Researcher: The target is the IPT/TIG domain of Drosophila melanogaster Suppressor of hairless: PIVNSLNLNGGGDVAMLELSGDNFTPHLQVWFGDVEAETMYRCTETLLCVVPEISQFRGEWLWVRQPTQVPISLVRNDGIIYATGLTFTYT

The starting design is a 77-residue minibinder: GPPRLPPVEVDVTFRRRGDRYLIVAERPSGRRVEATLPASASSDEIIRAALRAHHKLRRRFPVEPNAPRRISVIVIN

Backbone model:
């Protein structure tokens, strides 16, 4: 799988992140740093996930200064991890 | 033409040694980050440790923009 872009939709009570890309499967979970996000498969080009509360992060993932940046990874249920090369920034 | 570039992929391996796993994130160049987990670690704890090791490796030794972005988790006894 390849992730091309992230689209944040924070207009509701829960912030949602849309991942646009290719070769997605229903067996992928989105991870923000070392925190697993609730992930919903839409199609081979789209994943949707709930942005985790920043309070779920510990120690080495929190930067000394705001804003906090975490890498985005896809984890397949058989243990393969795809580093997307993209980061998410908490403001 | 230009020389062929070697594949650049971070392999994260796990080795069980008694009551501990040794986690190694390593580049083909031999640059590496190590961490240790108890053998009782859950699947989630293993994934977190692999991601932490991968992240530390990238921060200390940045990957070229066209480098492969796959990490394989391998348990080695």
């Amino acid at each position: 799988p390849i992730v091309n872009s992230l689209n944040l939709n924070g207009g509701g009570d829960v912030a949602m992140l849309e991942l646009s890309g290719d070769n997605f499967t229903p067996h992928l979970q989105v991870w923000f740093g070392d925190v697993e996000a609730e992930t919903m498969y839409r199609c081979t080009e789209t994943l949707l996930c709930v942005v985790p509360e920043i309070s779920q992060f510990r120690g080495e993932w929190l930067w000394v200064r705001q804003p906090t940046q975490v890498p985005i990874s896809l984890v397949r249920n058989d243990g393969i991890i795809y580093a997307t090369g993209l980061t998410f920034t908490y403001t | 033409g230009p020389p062929r570039l070697p594949p650049v992929e971070v392999d994260v391996t796990f080795r069980r040694r008694g009551d501990r796993y040794l986690i190694v994130a390593e580049r083909p160049s031999g640059r590496r980050v190590e961490a240790t987990l108890p053998a009782s670690a859950s699947s989630d704890e293993i994934i977190r440790a692999a991601l932490r090791a991968h992240h530390k490796l990238r921060r200390r030794f940045p990957v070229e923009p066209n480098a492969p972005r796959r990490i394989s988790v391998i348990v080695i006894n």

How does it sit?

Modeller: It has no reliable placement on the target. All structures and binding effects here are predicted by computation, not measured in a laboratory. Each mutant is compared with the reference, the best design so far.

Researcher: What about Arg59 to Ala, in the binder's helix?

Modeller: Arg59 has no dependable contacts. The mutant ranks about the same and remains unplaced, so the starting design stays the reference.

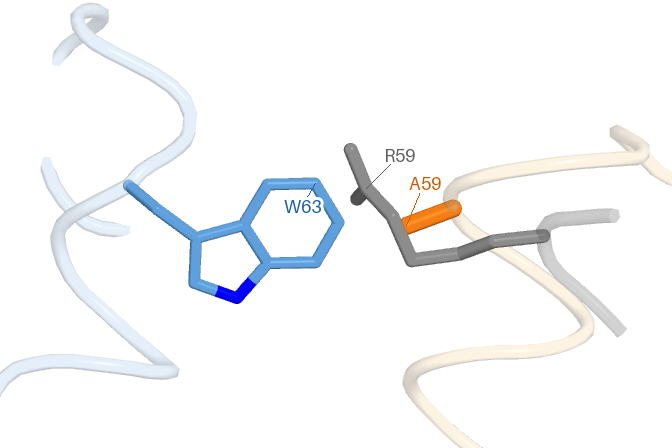
Arg59 to Ala with target Trp63, showing the old side chain in gray, the new in orange and target residues in blue. Throughout, dashed lines are the polar contacts of just the one model drawn; the text follows the consensus of the predictions, so the two can differ.

Researcher: And Arg69 to Thr with Ile71 to Val, in the binder's fourth strand?

Modeller: Neither original residue has a defined partner. The mutant scores far above the start and becomes the reference. Thr69 and Val71 form backbone hydrogen bonds with target Ala83 and Ile81 respectively, and Val71 rests against Ile81. Smaller side chains may let the strands pair, though neither substitution can be credited alone.

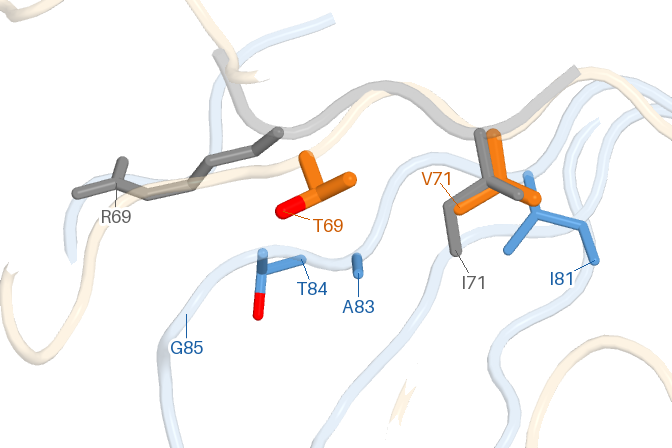
Arg69 to Thr and Ile71 to Val, with target Ile81, Ala83, Thr84 and Gly85.

Researcher: Along that strand, Thr69 to Tyr, Ser72 to Gly and Val73 to Met?

Modeller: Thr69 pairs with target Ala83, Ser72 grazes target Gly79 and Ile80, and Val73 pairs with Gly79 and touches target Ile81. The mutant ranks far worse and loses its reliable placement. Added bulk or glycine's flexibility could disrupt the pairing.

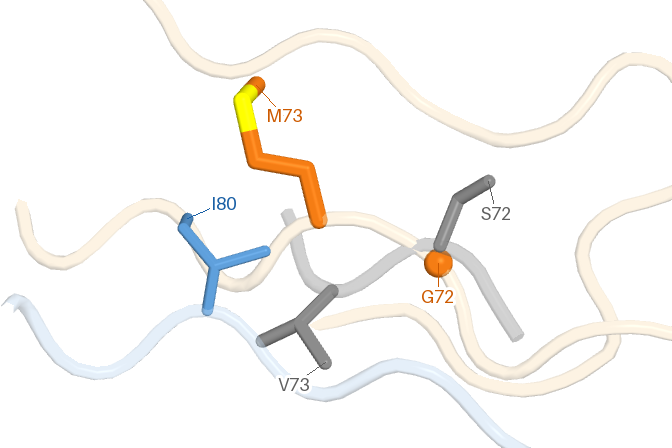
Ser72 to Gly and Val73 to Met with target Ile80, the old binder overlaid on the new pose.

Researcher: Ile47 to Arg, Asn66 to Asp and Thr69 to Val?

Modeller: Helix residue Ile47 nestles against target Trp31, Val75 and Ile81, loop residue Asn66 skims target Thr84 and Gly85, and Thr69 pairs with Ala83. This scores far below the reference. The binder shifts: Arg47 forms a salt bridge with target Glu36, Asp66 grazes Ala83, and Val69 pairs with Ile81. New charge pairing apparently cannot replace the original fit.

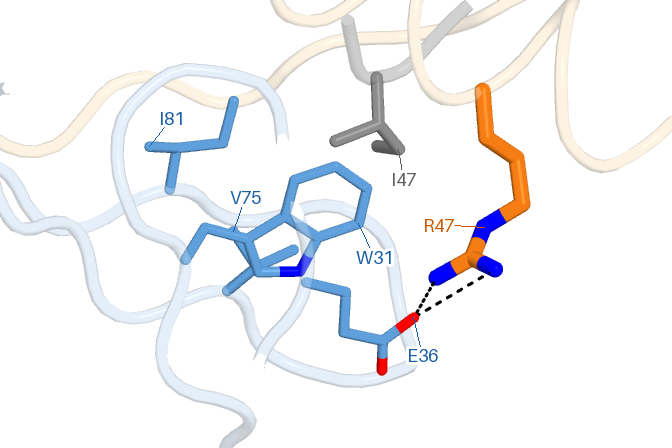
Ile47 to Arg, with target Trp31, Glu36, Val75 and Ile81.

Researcher: How about Ile47 to Met with His55 to Ile?

Modeller: Ile47 covers that hydrophobic patch, while His55, further along the helix, meets target Trp61 and Trp63. The pair is expected to reduce affinity greatly, and no clear placement remains. Both replacements are hydrophobic, so shape probably matters too.

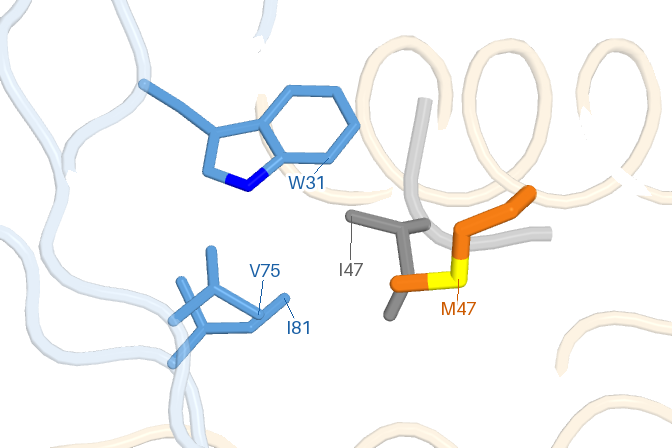
Ile47 to Met, with target Trp31, Val75 and Ile81.

Researcher: Thr69 to Ser alone?

Modeller: Thr69 has its backbone bond to target Ala83. The mutant ranks far better and becomes the reference. Ser69 makes the same bond, so the contacts don't explain the gain; shedding a methyl group may relieve crowding between the strands.

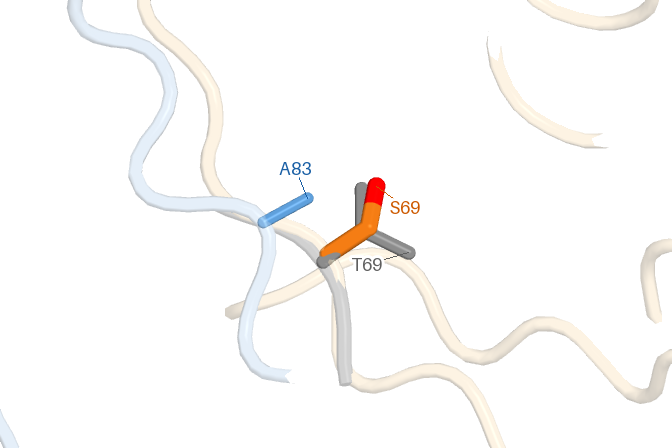
Thr69 to Ser, with target Ala83.

Researcher: What does His55 to Gln do?

Modeller: His55 now leans on target Trp61. The ranking is essentially unchanged, so histidine stays. Gln55 keeps that contact and adds packing and a hydrogen bond with target Trp63, without evident benefit.

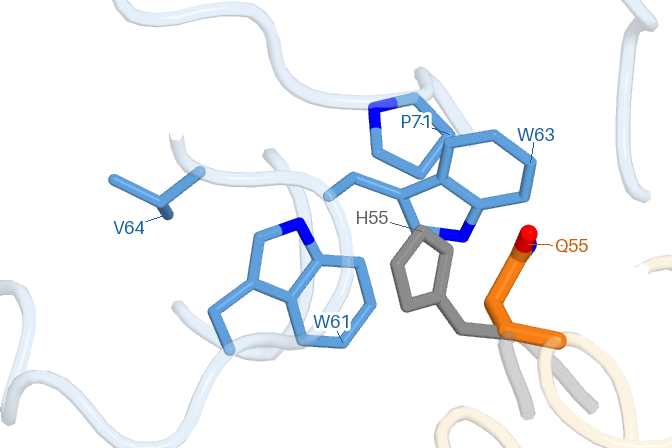
His55 to Gln, with target Trp61, Trp63, Val64 and Pro71.

Researcher: Pro68 to Gln, in the loop before the strand?

Modeller: Pro68 lies against target Thr84. This scores below the reference. Gln68 touches target Ile2 and Thr84 and hydrogen-bonds to the target's Val3 backbone, but binder Arg4 loses its hydrogen bond to target Asn4. Proline's rigidity may help position the strand.

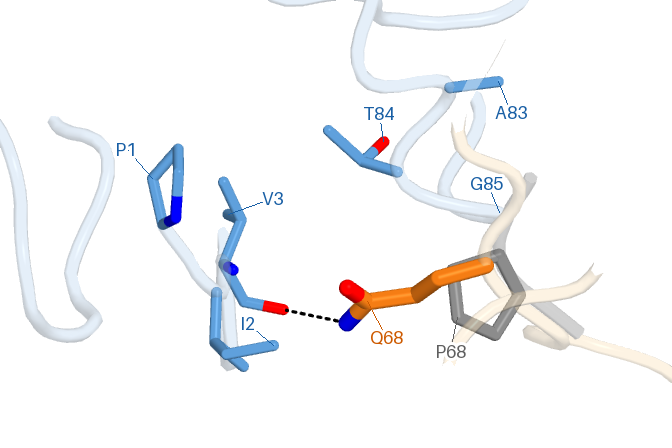
Pro68 to Gln, with target Ile2, Val3 and Thr84.

Researcher: And Arg70 to Phe?

Modeller: Strand residue Arg70 contacts target Ile80 and Tyr82, close to the like charge of target Arg76. The mutant ranks level and is not kept. Phe70 preserves the packing without the repulsion, but losses elsewhere, including Val73's backbone bond to target Gly79, may offset that.

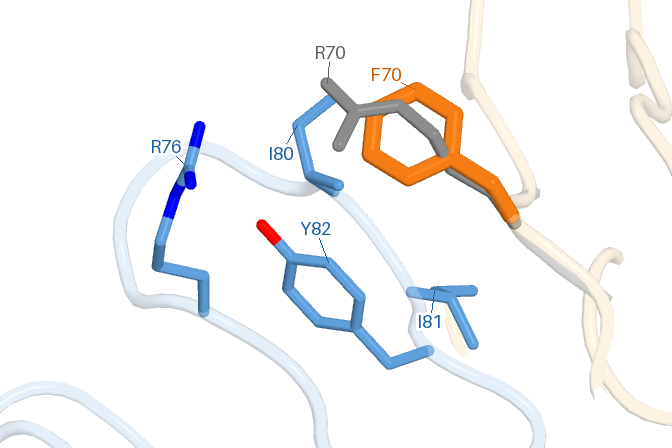
Arg70 to Phe, with target Arg76, Ile80, Ile81 and Tyr82.

Researcher: Leu51 to Asn with Ser69 to Met?

Modeller: Helix residue Leu51 presses on target Trp31 and Ile81, and Ser69 pairs with target Ala83. The mutant ranks far worse, with no dependable placement. Either polarity on the hydrophobic patch or bulk at position 69 could be responsible.

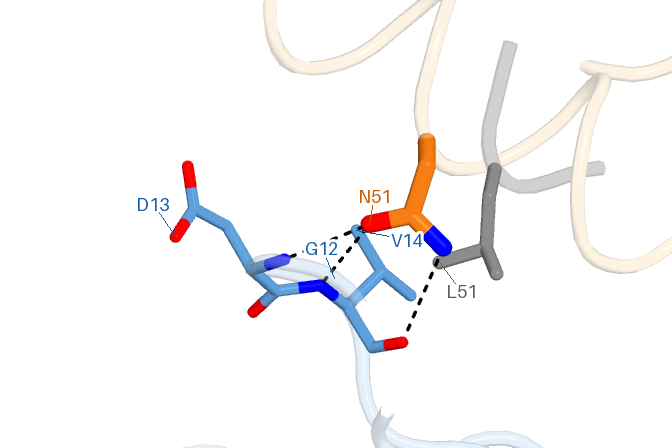
Leu51 to Asn with target Gly12, Asp13 and Val14, the old binder overlaid on the new pose.

Researcher: What about His55 to Arg, Lys56 to Arg and Ala67 to Arg?

Modeller: His55 touches target Trp61, neighboring Lys56 has no consistent partner, and loop residue Ala67 brushes target Gly85. Predicted affinity hardly moves, and the reference stands. Arg55 keeps Trp61 and forms a salt bridge with target Glu60, perhaps offset by nearby target Arg65. The other arginines add no contacts.

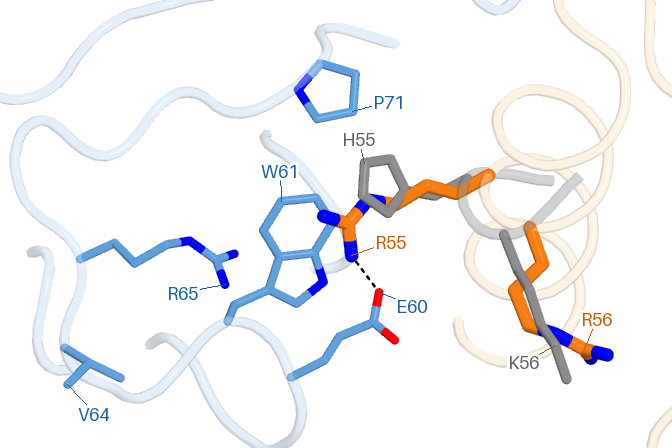
His55 to Arg and Lys56 to Arg, with target Glu60, Trp61 and Arg65.

Researcher: Arg48 to Asn, Arg52 to Asn and Val73 to Tyr?

Modeller: On the helix, Arg48 contacts target Trp31 and Asp34, while Arg52 forms a salt bridge with Asp34 and touches target Glu60. Val73 meets target Gly79 and Ile81. This scores far below the reference. Asn48 still touches Asp34, Asn52 hydrogen-bonds to Glu60, and Tyr73 keeps the strand pairing. Losing the salt bridge and some helix packing against the target's tryptophans may explain the drop.

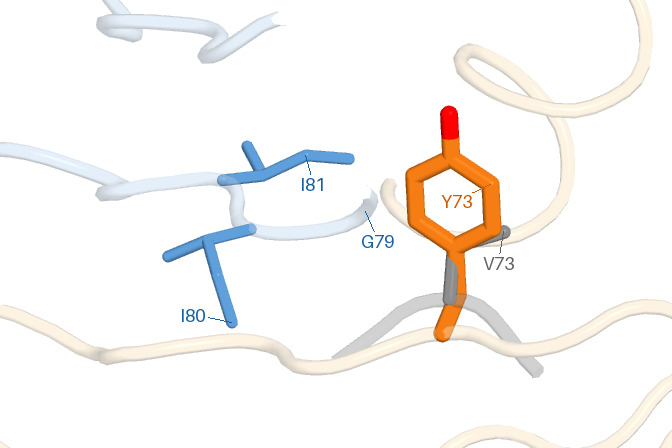
Val73 to Tyr, with target Gly79, Ile80 and Ile81.

Researcher: Asp44 to Asn, early in the helix?

Modeller: Asp44 sits near target Glu36, another negative charge. The mutant ranks about the same and is not retained. Asn44 only brushes target Trp31 and Glu36, suggesting that removing the repulsion is worth little alone.

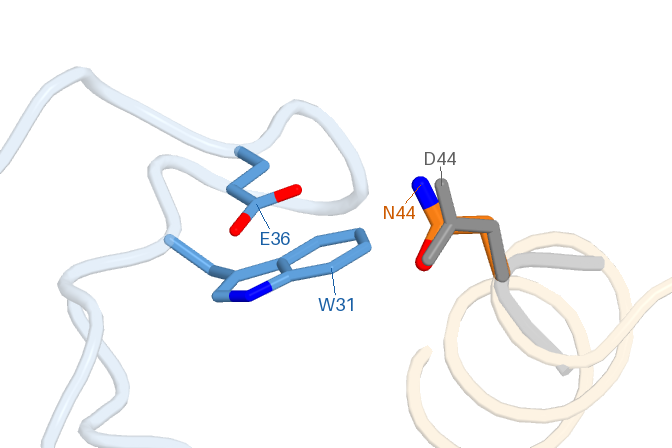
Asp44 to Asn, with target Trp31 and Glu36.

Researcher: Ile47 to Glu with Pro65 to Leu?

Modeller: Ile47 contacts target Trp31, Val75 and Ile81, while loop residue Pro65 skims target Gly85. The pair is expected to reduce affinity sharply, and the placement becomes uncertain. A charge on the hydrophobic patch is the likelier cause, though it is not isolated.

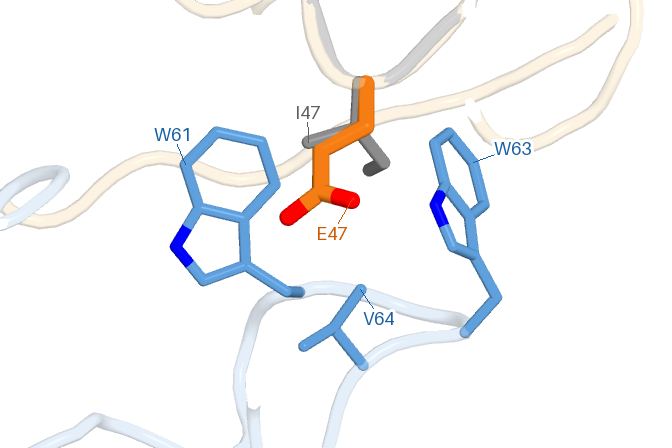
Ile47 to Glu with target Trp61, Trp63 and Val64, the old binder overlaid on the new pose.

Researcher: Arg59 to Ile with Ser69 to Phe?

Modeller: Arg59 grazes target Trp63, and Ser69 bonds to target Ala83. The mutant ranks far worse. Ile59 brushes target Leu62, while Phe69 lies against Ala83 without the backbone bond, and binder Pro68 leaves target Thr84. The ring may wedge the strands apart.

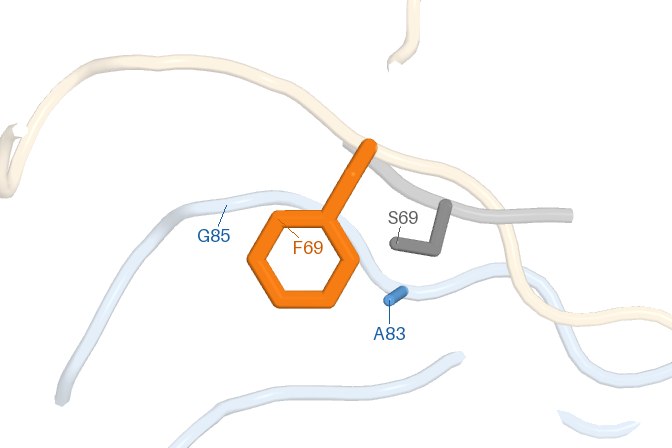
Ser69 to Phe, with target Ala83 and Gly85.

Researcher: Ile47 to His with Arg52 to Tyr?

Modeller: Ile47 occupies the hydrophobic patch, and Arg52 contacts target Asp34 and Glu60. This scores far below the reference and cannot be placed reliably. Giving up both aliphatic packing and a salt bridge plausibly loosens the helix's hold.

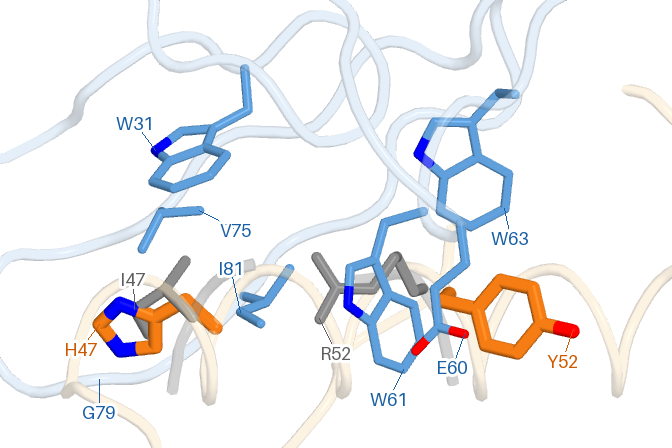
Ile47 to His and Arg52 to Tyr, with target Trp31, Glu60, Val75 and Ile81.

Researcher: Ser69 to Val by itself?

Modeller: Ser69 pairs with target Ala83. The mutant ranks far worse. Val69 keeps the bond and adds packing against Ala83, but Pro68 again loses target Thr84. As with threonine, a branched side chain seems to fit less well than serine.

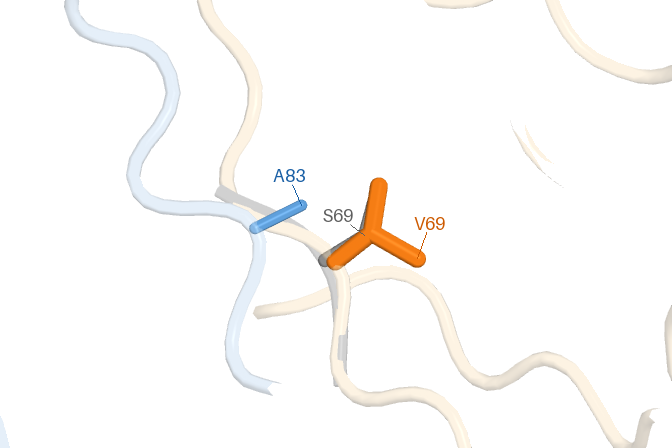
Ser69 to Val, with target Ala83.

Researcher: Asp44 to His, Arg70 to Thr and Ser72 to Arg?

Modeller: Asp44 and Arg70 lie near like charges, target Glu36 and Arg76. Arg70 also contacts target Ile80 and Tyr82, and Ser72 grazes target Gly79 and Ile80. The mutant scores slightly above the reference and replaces it. His44 rests on target Trp31 and hydrogen-bonds to Glu36, Thr70 only skims the target strand, and Arg72 lies against Ile80. Less repulsion and new packing may both contribute, but no substitution can take sole credit.

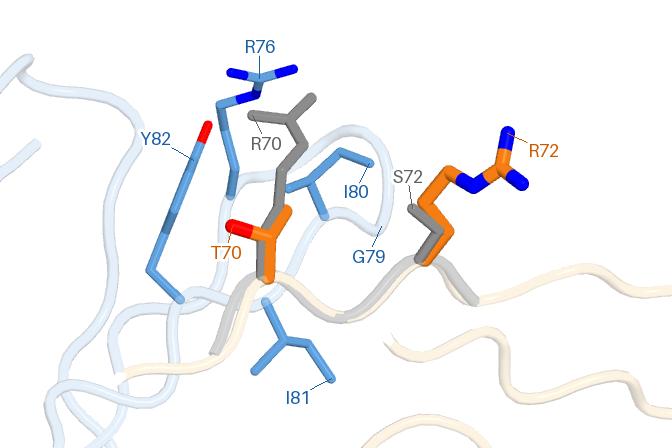
Arg70 to Thr and Ser72 to Arg, with target Arg76, Gly79, Ile80 and Tyr82.

Researcher: Which design ranks best overall?

Modeller: That one, which carries His44, Ser69, Thr70, Val71 and Arg72 and scores far above the start, with a confidently predicted interface: GPPRLPPVEVDVTFRRRGDRYLIVAERPSGRRVEATLPASASSHEIIRAALRAHHKLRRRFPVEPNAPSTVRVIVIN

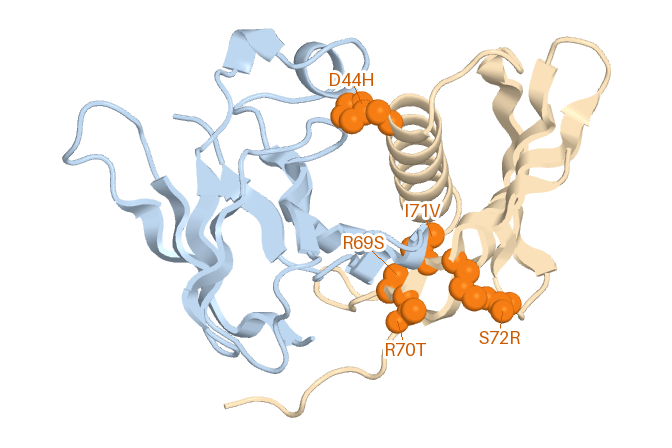
The final complex, with the target pale blue, the binder pale orange and side chains that differ from the start as orange spheres.

Researcher: What does this target want from a binder?

Modeller: The predictions favor a strand and a helix working together. Binder positions 69, 71 and 73 pair through their backbones with target Ala83, Ile81 and Gly79. Small, unbranched serine does best among the residues tried at 69, valines serve at 71 and 73, and proline is preferred to glutamine at 68.

On the helix, they favor aliphatic Ile47 and Leu51 over target Trp31, Val75 and Ile81, with Arg48 and Arg52 beside target Asp34, although that evidence comes from combined substitutions. Binder positions 44, 55 and 70 are more tolerant. The changes to avoid are bulk or branching at 69, polar or charged residues at 47 and 51, and probably loss of Arg52's salt bridge.